Reshaping a nanobody against a phage tail protein

A glutamate sat on a β-strand of the target, its negative charge close to a valine and a threonine. That patch, on a phage tail protein from a Chloroflexota bacterium, lay at the centre of the site facing our nanobody.

The target sequence: MAFVDGNGSRFRIADVNGVARDLSAFITEVRGLPGARSLYEVTALGDSGARFNPSVDAVEFTLRGIYDDTTSAGVDVVLGALRYHTSPVVFEYAPSGFAASKPRYTGECWVRSYELASRAGGPVSWQATLQVEGVTTRIVGT

The starting nanobody: QVQLQESGGGLVQAGGSLRLSCAASGSISSNNNMGWYRQAPGKQREFVAISTGRRAMYAGSVKGRFTISRDNAKNTVYLQMNSLEPEDTAVYYCNVGQDRRDYWGQGTQVTVSA

In silico complex, binder last:
Amino acid sequence: MAFVDGNGSRFRIADVNGVARDLSAFITEVRGLPGARSLYEVTALGDSGARFNPSVDAVEFTLRGIYDDTTSAGVDVVLGALRYHTSPVVFEYAPSGFAASKPRYTGECWVRSYELASRAGGPVSWQATLQVEGVTTRIVGT
Amino acid sequence: QVQLQESGGGLVQAGGSLRLSCAASGSISSNNNMGWYRQAPGKQREFVAISTGRRAMYAGSVKGRFTISRDNAKNTVYLQMNSLEPEDTAVYYCNVGQDRRDYWGQGTQVTVSA
Repeated sequence: MAFVDGNGSRFRIADVNGVARDLSAFITEVRGLPGARSLYEVTALGDSGARFNPSVDAVEFTLRGIYDDTTSAGVDVVLGALRYHTSPVVFEYAPSGFAASKPRYTGECWVRSYELASRAGGPVSWQATLQVEGVTTRIVGT
Repeated sequence: QVQLQESGGGLVQAGGSLRLSCAASGSISSNNNMGWYRQAPGKQREFVAISTGRRAMYAGSVKGRFTISRDNAKNTVYLQMNSLEPEDTAVYYCNVGQDRRDYWGQGTQVTVSA
């Protein structure tokens, strides 16, 4: 059984075959979307503090979840395979779910890492780090 | 402001094919997503496919049968629907997302008879 807050956020991602996989049931935390602006320093000698100009965005975000032994193949299969995938894949993050008139964010990403952690006396957990490629587009969903 | 015009819907027998088109006009950003959604009577609107221009993502129920494609020069998105089943019967809506807004077409009816 998935660990899902019924009022919570939704996250789906294309697997290596381009099929949308809704991982929300396995996710307890999404951090870093839609992301932060990237800046580079242009501070000159004689400036009294740091000065910056904008550059291209380099958004990275994190998914965390609890491993469910009745449904484990879904996340493991999807994110594990994507770690070795040779192109970015489409993702969607819906902070308020996919309901009509609610926003969602769509973009392309790479799975940079997928890690499991086991601890005595608690559930197995996982964490994935994903790198956005290009821009994230806000869409008001179904 | 963006306006969307869908076409290509109709009645088709199971196993048949249809190609939907959606032309976008108005202030089209170079960074946009185009997609297709559908709504059967008495059901909630559901995701079918989305394209970022380079990549696509499909609902599992249509993968392998439907193909989304785009002609960026014409700001037009297509949905090639093959091996249609009666369960594909729905109003199909085009969606364009850009610049923190989205836009929806009026919908086109697809009816698949047994």

Residues are numbered sequentially along each chain, without an antibody numbering scheme. Every structure and outcome here was computed from a predicted interface, and none was measured.

The glutamate was the target's Glu108, and the nanobody's second binding loop, CDR2, lay against it. CDR1 reached toward the target's Val135 and Thr137, while CDR3 followed its strand from Arg138 to Val140. All mutations were in the nanobody, each made on the running best, initially the starting design.

Trial 1 was p.Ile50Thr, in CDR2, where the isoleucine rested against the target's Thr106. The variant ranked worse and was dropped. It could not be placed reliably on the target, perhaps because the shorter threonine left a gap between the surfaces.

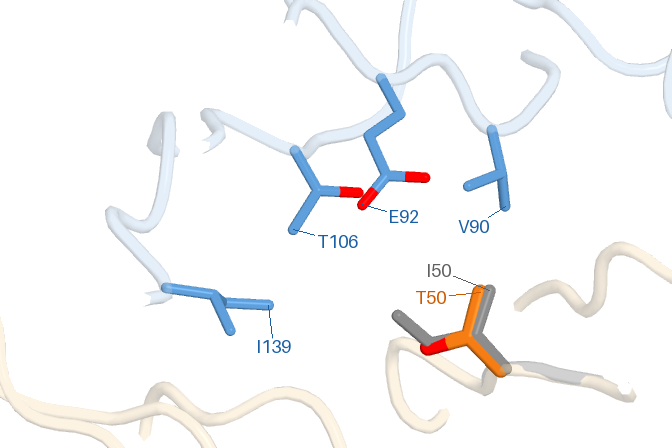
The p.Ile50Thr site near target Val90 and Thr106, with the old side chain gray, the new one orange and target residues blue. These views use one predicted model apiece and draw its polar contacts as dashes; the description keeps to bonds found in a majority of the models.

Trial 2 combined p.Thr52Ile+p.Arg55Glu in CDR2. The threonine had touched target Val90 and hydrogen-bonded to Glu108; the arginine had lain against target Glu108 and Pro88, bonding to the proline's backbone. The pair underperformed in silico and was set aside. No dependable pose emerged. A new negative charge beside Glu108 may have been repelled, though the bulkier isoleucine could also have contributed.

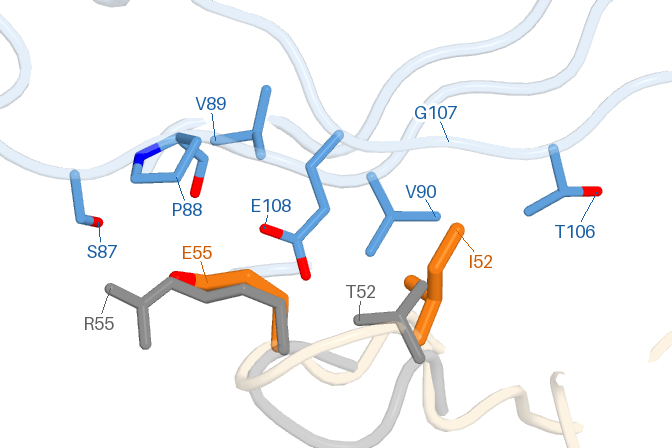
The p.Thr52Ile+p.Arg55Glu variant laid onto the earlier pose, near target Pro88, Val90 and Glu108.

Trial 3 made p.Gly53Arg+p.Arg55Ser. The glycine had no steady contact, and the arginine again started against target Pro88 and Glu108. The modelled interaction got far stronger, and this became the running best. Ser55 kept the bond to the Pro88 backbone and hydrogen-bonded to Glu108 through both side chain and backbone, while Arg53 only grazed that glutamate. The nanobody's Arg54 traded its salt bridge with Glu108 for a backbone hydrogen bond and leaned on Pro88. The loop probably settled more snugly around the glutamate, though the credit belongs to the pair.

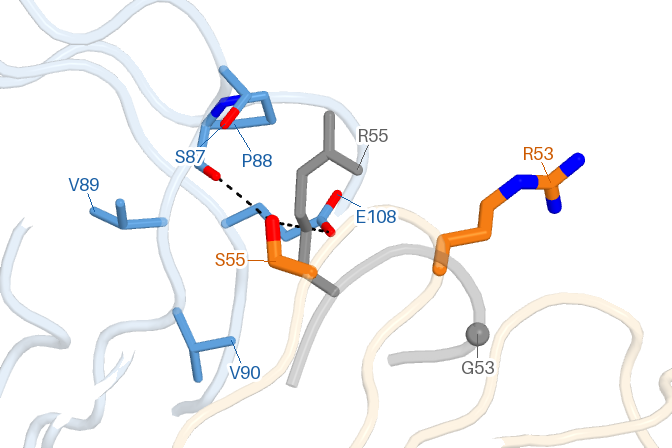
The p.Gly53Arg+p.Arg55Ser sites with target Pro88, Val90 and Glu108.

Trial 4 brought p.Met57Trp+p.Arg100Gly. The CDR2 methionine had nestled among target Arg12, Ile13, Ala14, Ala20 and Val90, and the CDR3 arginine had sat near the like charge of target Arg138. This variant was predicted to bind far worse and was discarded. Its position on the target was uncertain. A rigid tryptophan plausibly overfilled a space that suited flexible methionine, but it was not tested alone.

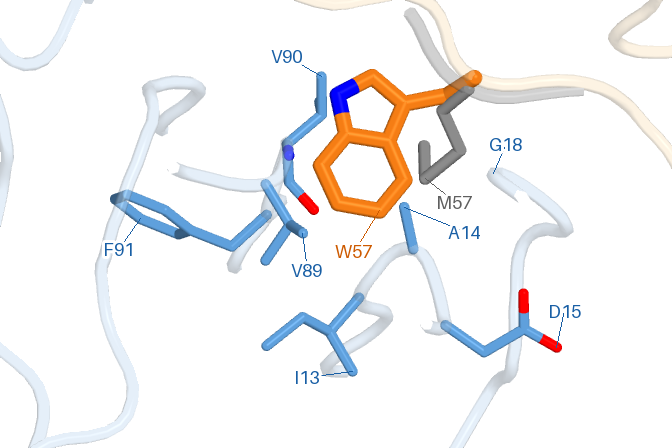
The p.Met57Trp site, with the variant laid onto the earlier pose, among target Ile13, Ala14 and Val90.

Trial 5 paired p.Arg53Lys+p.Gly97Val. The arginine had brushed target Glu108, and the glycine, in CDR3, had skimmed target Thr137 and Ile139. The result ranked far worse, so the running best stood. No trustworthy complex was predicted. Branched valine may have strained CDR3, or lysine may have been a poor substitute in CDR2; those faint original contacts did not settle it.

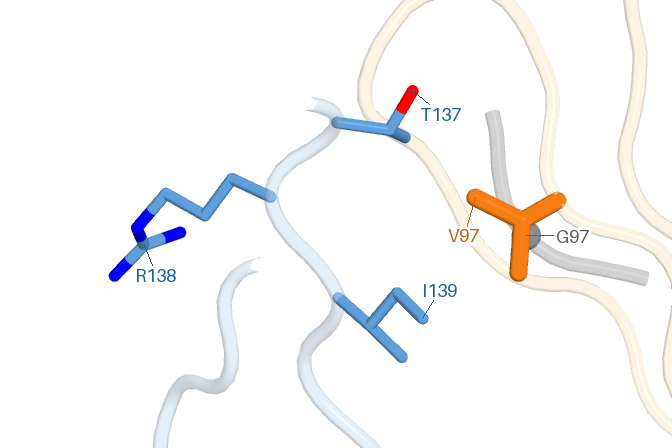
The p.Gly97Val site beside target Thr137, Arg138 and Ile139.

Trial 6 introduced p.Asn32Asp+p.Asp102Ser. The CDR1 asparagine had no regular partner, whereas the CDR3 aspartate formed a salt bridge with target Arg104 and lay against Ile139 and Val140. The modelled interface improved, and both mutations were carried forward. Asp32 still made no steady contact, and Ser102 touched Ile139 and Val140 only lightly. The contacts did not explain the gain, but the salt bridge was evidently dispensable.

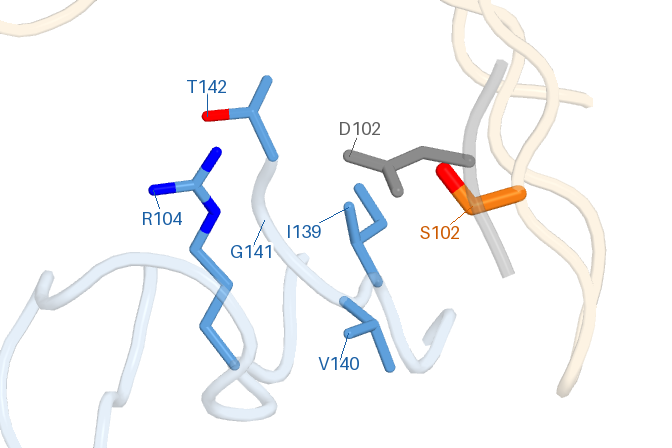
The p.Asp102Ser site with target Arg104, Ile139 and Val140.

Trial 7 was p.Asp99Gly, at a CDR3 position in slight contact with target Thr136, Thr137 and Arg138. It ranked about the same and was not kept. Gly99 formed a backbone-to-backbone hydrogen bond with target Arg138, and the nanobody's Ser102 bonded to the Val140 backbone, but its Tyr37 lost a bond to target Arg104. Gains and losses may have cancelled.

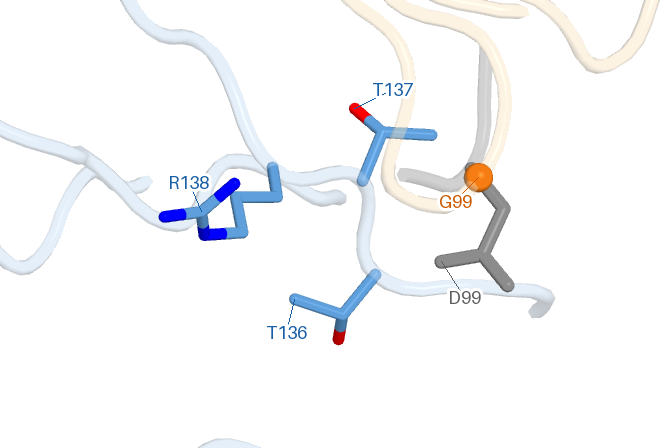
The p.Asp99Gly site alongside target Thr136, Thr137 and Arg138.

Trial 8 made p.Ser30Gly+p.Asn33Leu+p.Thr52Gly. In CDR1, the serine had no lasting contact and the asparagine just reached target Thr106 and Thr137; in CDR2, the threonine touched target Val90 and bonded to Glu108. The combination outperformed the running best in silico and replaced it. Leu33 settled against target Thr106 and Gly107, Gly52 kept only faint contact, and Gly30 had none. The nanobody's Ile50 now met target Val90, its Arg45 bonded to Thr142, and its Arg100 formed a salt bridge with target Asp57, although its Tyr37 let go of Arg104. A nonpolar leucine and less bulk at position 52 may together have allowed a closer fit.

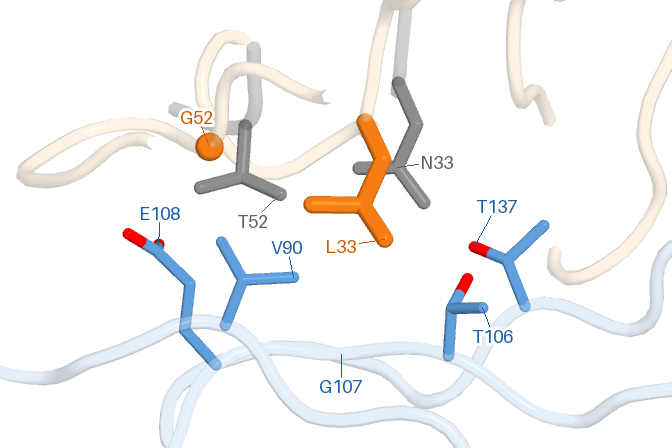
The p.Asn33Leu and p.Thr52Gly sites with target Val90, Thr106, Gly107 and Glu108.

Trial 9 changed CDR3 by p.Gly97His+p.Arg101Lys. Both old residues had grazed target Thr137, and the arginine also Arg138. The modelled interaction got weaker, and the pair was dropped. His97 pressed against target Thr137 and Ile139, while Lys101 made no steady contact. Despite new hydrogen bonds elsewhere, the nanobody's Arg100 lost target Asp57 and Val135, and its Leu33 lost Gly107. The added bulk may have displaced the neighbouring loops.

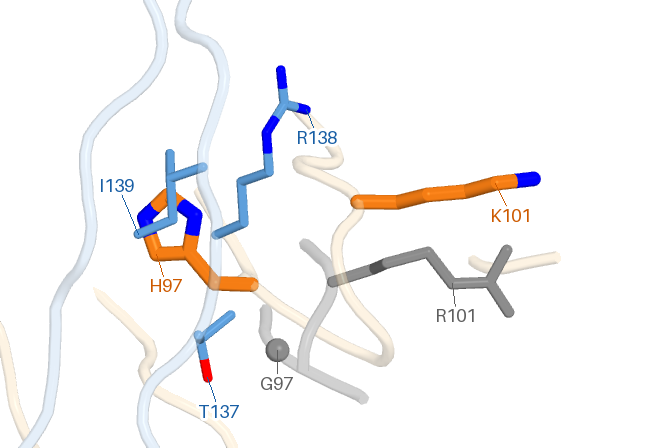
The p.Gly97His+p.Arg101Lys sites facing target Thr137, Arg138 and Ile139.

Trial 10 was p.Asn31Ile, in CDR1, where the asparagine had only brushed target Val135. The variant was predicted to bind better and became the running best. Ile31 made no steady contact itself, but nearby Leu33 exchanged target Gly107 for Thr137. The benefit was probably indirect, through the shape of the loop.

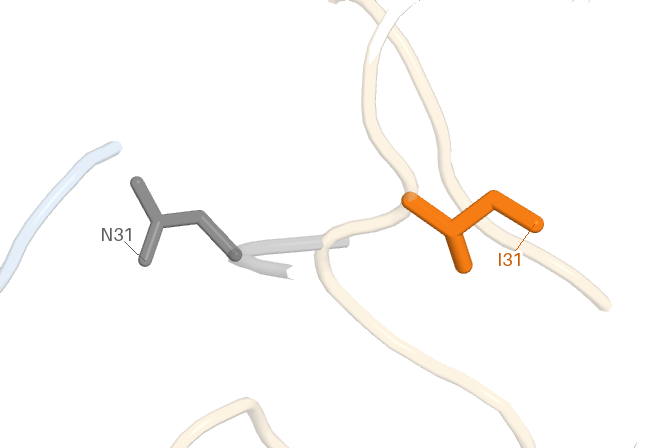
The p.Asn31Ile site, with the old binder laid onto the new pose and no target residue close enough to draw.

Trial 11 reversed a CDR3 charge with p.Arg101Asp, where the arginine skimmed target Thr137 and Arg138. The ranking hardly moved, and the arginine stayed. Aspartate made the same light contacts and no salt bridge with Arg138, suggesting that this side chain was too peripheral for its charge to matter.

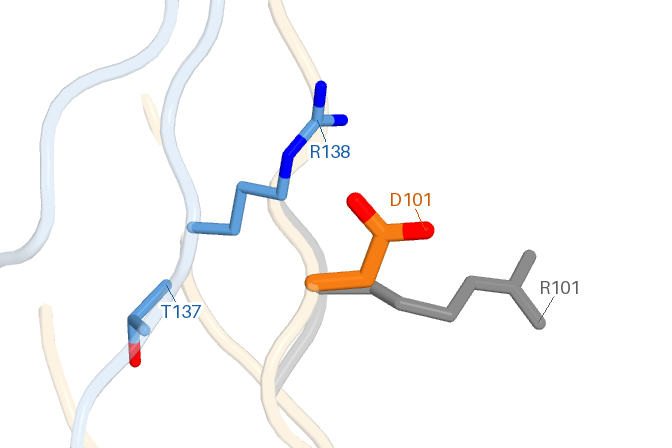
The p.Arg101Asp site near target Thr137 and Arg138.

Trial 12 combined p.Arg54Lys+p.Ala56Leu+p.Gly97Lys. The arginine had lain against target Pro88 and Glu133, forming a salt bridge with the latter and bonding through its backbone to Glu108. The alanine had grazed target Ala14, Gly18 and Val90, and the glycine Thr137. The modelled interface deteriorated sharply, and nothing was kept. Lys54 retained the polar bonds but fitted less closely against Glu133, and Leu56 added nothing. Lys97 pushed against target Thr106, Thr137 and Ile139, while the nanobody's Leu33 lost Thr137 and its Arg100 lost a backbone bond with Arg138. Disturbance from position 97 was again a suspect, though never isolated.

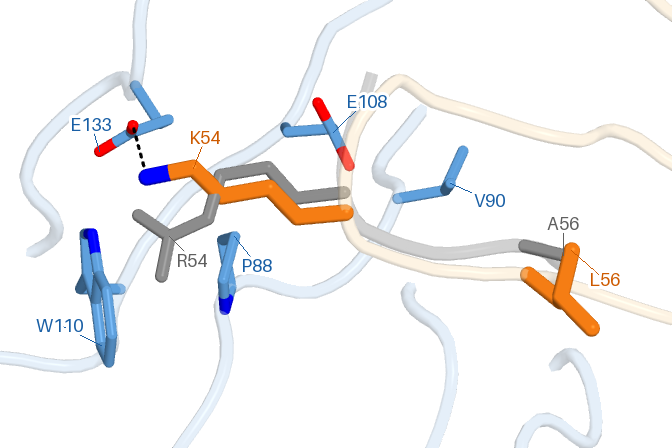
The p.Arg54Lys and p.Ala56Leu sites with target Pro88, Val90, Glu108 and Glu133.

Trial 13 made p.Asp32Arg+p.Tyr58Asp. The aspartate had by now come lightly against target Val135 and Thr137, and the CDR2 tyrosine paired its backbone with target Gly18 and Ala20. The variant ranked worse and was set aside. Asp58 preserved that pairing, and Arg32 gained a salt bridge with target Glu108 and touched Gly134. However, the nanobody's Leu33 lost Thr137 and its Lys63 lost a bond to the backbone of target Asn17. The new salt bridge apparently could not offset the disruption.

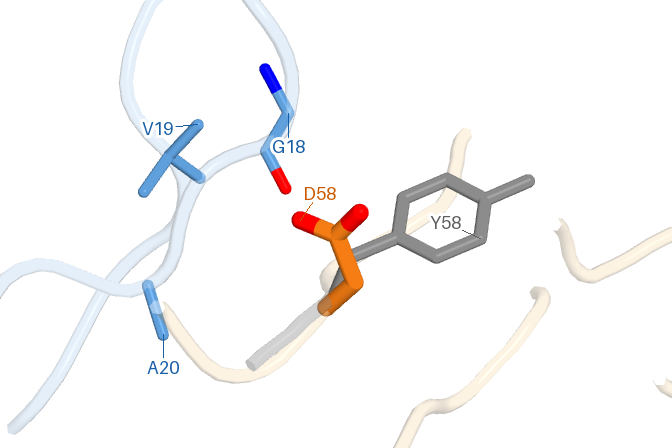
The p.Tyr58Asp site beside target Gly18, Val19 and Ala20.

Trial 14 was p.Ala56Lys, at a CDR2 residue in faint contact with target Ala14, Gly18 and Val90. Predicted binding was essentially unchanged, so alanine remained. Lysine touched the same residues just as lightly and probably pointed toward solvent. Elsewhere, the nanobody's Asn95 and Trp104 met target Ile139, to no evident benefit.

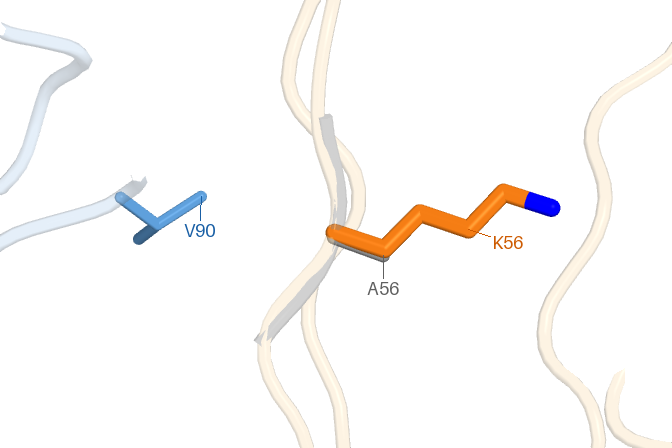
The p.Ala56Lys site near target Val90.

Trial 15 was p.Arg100Gln. The arginine had a salt bridge with target Asp57, contact with Val135 and a backbone-to-backbone bond with Arg138. The variant performed about equally in silico and was not adopted. Glutamine kept everything except the salt bridge, which therefore seemed to contribute little.

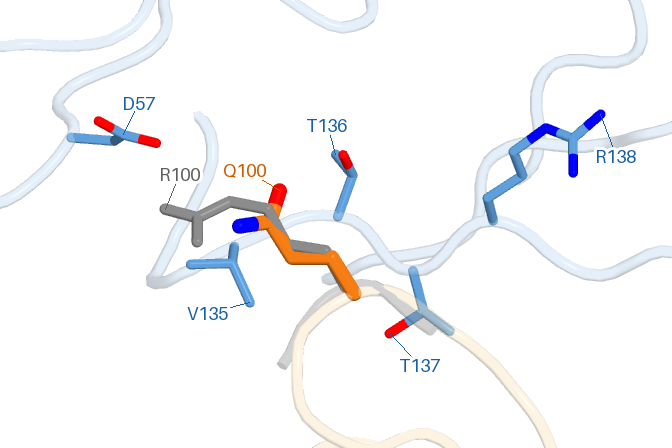
The p.Arg100Gln site with target Asp57, Val135 and Arg138.

Trial 16 altered CDR2 with p.Ile50Phe+p.Arg54Thr+p.Met57Phe. The isoleucine had touched target Val90, the arginine had engaged Pro88, Glu108 and Glu133, and the methionine had sat among Ile13, Ala14, Ala20 and Val90. The modelled interaction got much weaker, and the variant was discarded. Phe50 met target Thr106 and Ile139 instead of Val90, and Phe57 added Arg12 to the methionine's contacts. Thr54 bonded to Glu108 but lost Glu133, and the nanobody's Leu33 lost Thr137. The rings may have wedged the surfaces apart, or the missing salt bridge may have mattered.

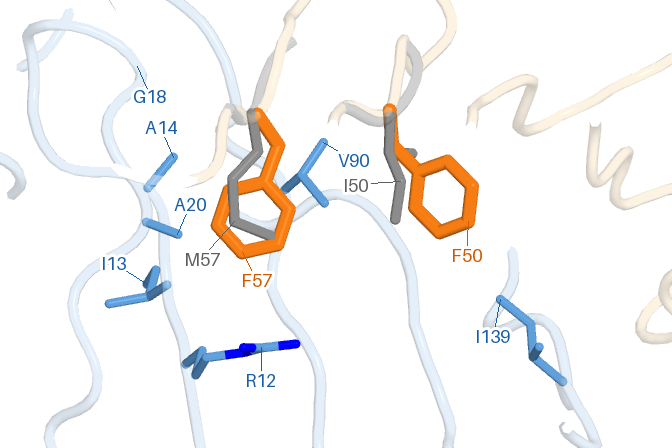
The p.Ile50Phe and p.Met57Phe sites with target Arg12, Ala14, Val90 and Ile139.

Trial 17 brought p.Asp99Asn+p.Arg100Gly. The aspartate had no steady partner, and the arginine held target Asp57, Val135 and Arg138. The modelled interface was comparable, and the running best stood. Asn99 stayed unengaged, and Gly100 kept only the backbone bond with Arg138. The side chain at position 100 thus looked expendable, which pointed to the tryptophan as the likelier trouble in trial 4.

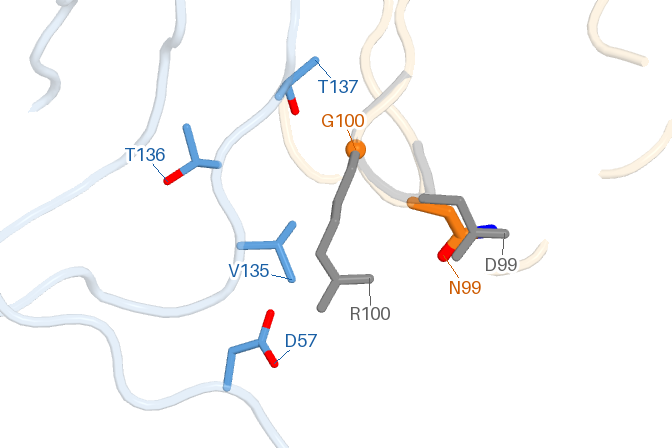
The p.Asp99Asn+p.Arg100Gly sites near target Asp57, Val135 and Thr137.

Trial 18 was p.Ile50Gln, replacing the isoleucine that rested on target Val90. It ranked level with the running best and was not kept. Gln50 hydrogen-bonded to target Thr106, while the nanobody's Leu33 regained Gly107 and its Asn95 and Trp104 met Ile139. Polarity was therefore tolerated here. Glutamine may have supplied reach that threonine lacked, although the surroundings had changed since trial 1.

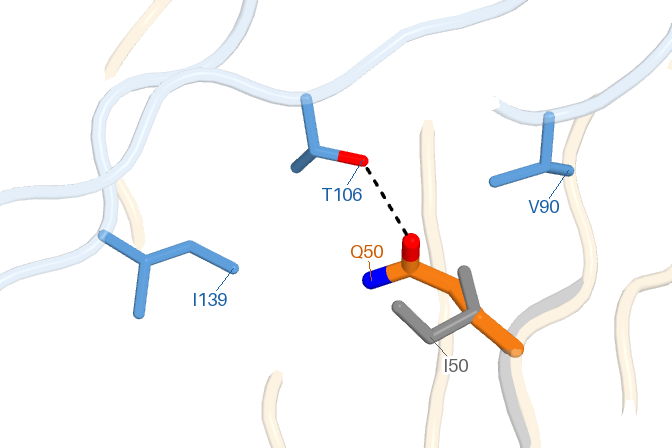
The p.Ile50Gln site with target Val90, Thr106 and Ile139.

The overall best came from trial 10 and carried p.Ser30Gly+p.Asn31Ile+p.Asn32Asp+p.Asn33Leu+p.Thr52Gly+p.Gly53Arg+p.Arg55Ser+p.Asp102Ser. It ranked far better than the start, with a confidently predicted interface.

Its sequence: QVQLQESGGGLVQAGGSLRLSCAASGSISGIDLMGWYRQAPGKQREFVAISGRRSAMYAGSVKGRFTISRDNAKNTVYLQMNSLEPEDTAVYYCNVGQDRRSYWGQGTQVTVSA

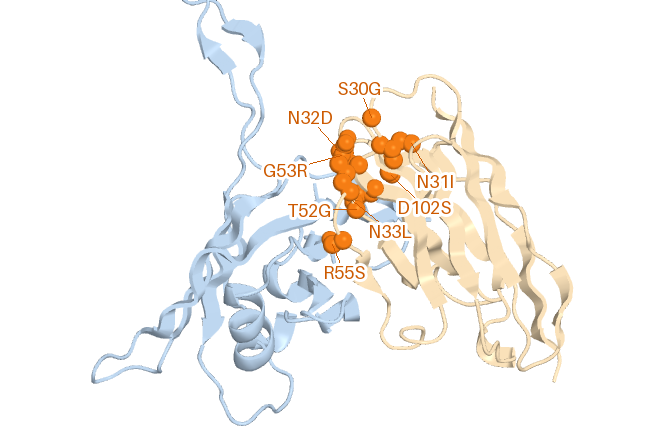
The whole final complex, with the target pale blue, the binder pale orange and side chains that differ from the start as orange spheres.

So what did this target want? The predictions favored a CDR2 that surrounded target Glu108 with hydrogen bonds, using the backbone of nanobody positions 53 to 55 and a small hydroxyl side chain at 55. They favored arginines at 53 and 54, the latter reaching target Glu133, with glycine at 52. Flexible methionine at 57 suited the nonpolar patch around target Ala14, Ala20 and Val90, and position 50 accepted isoleucine or glutamine. In CDR1, they favored leucine at 33 against target Thr106 and Thr137, supported indirectly by isoleucine at 31.

Much of the remaining modelled interface used the target's backbone: nanobody Tyr58 bonded to Gly18 and Ala20, Lys63 to Asn17, Arg100 and Ser102 to Arg138, and Trp104 to Val140. Nanobody positions 56, 99, 100 and 101 tolerated the single or paired changes tried among them, and an extra salt bridge was no guarantee of gain.

The predictions disfavored threonine at nanobody position 50, along with variants carrying an acid at 55, an aromatic ring at 50 or 57, or anything larger than glycine at 97. Those last warnings all came from combined mutations, so they remain inferences about a complex whose real binding is unknown.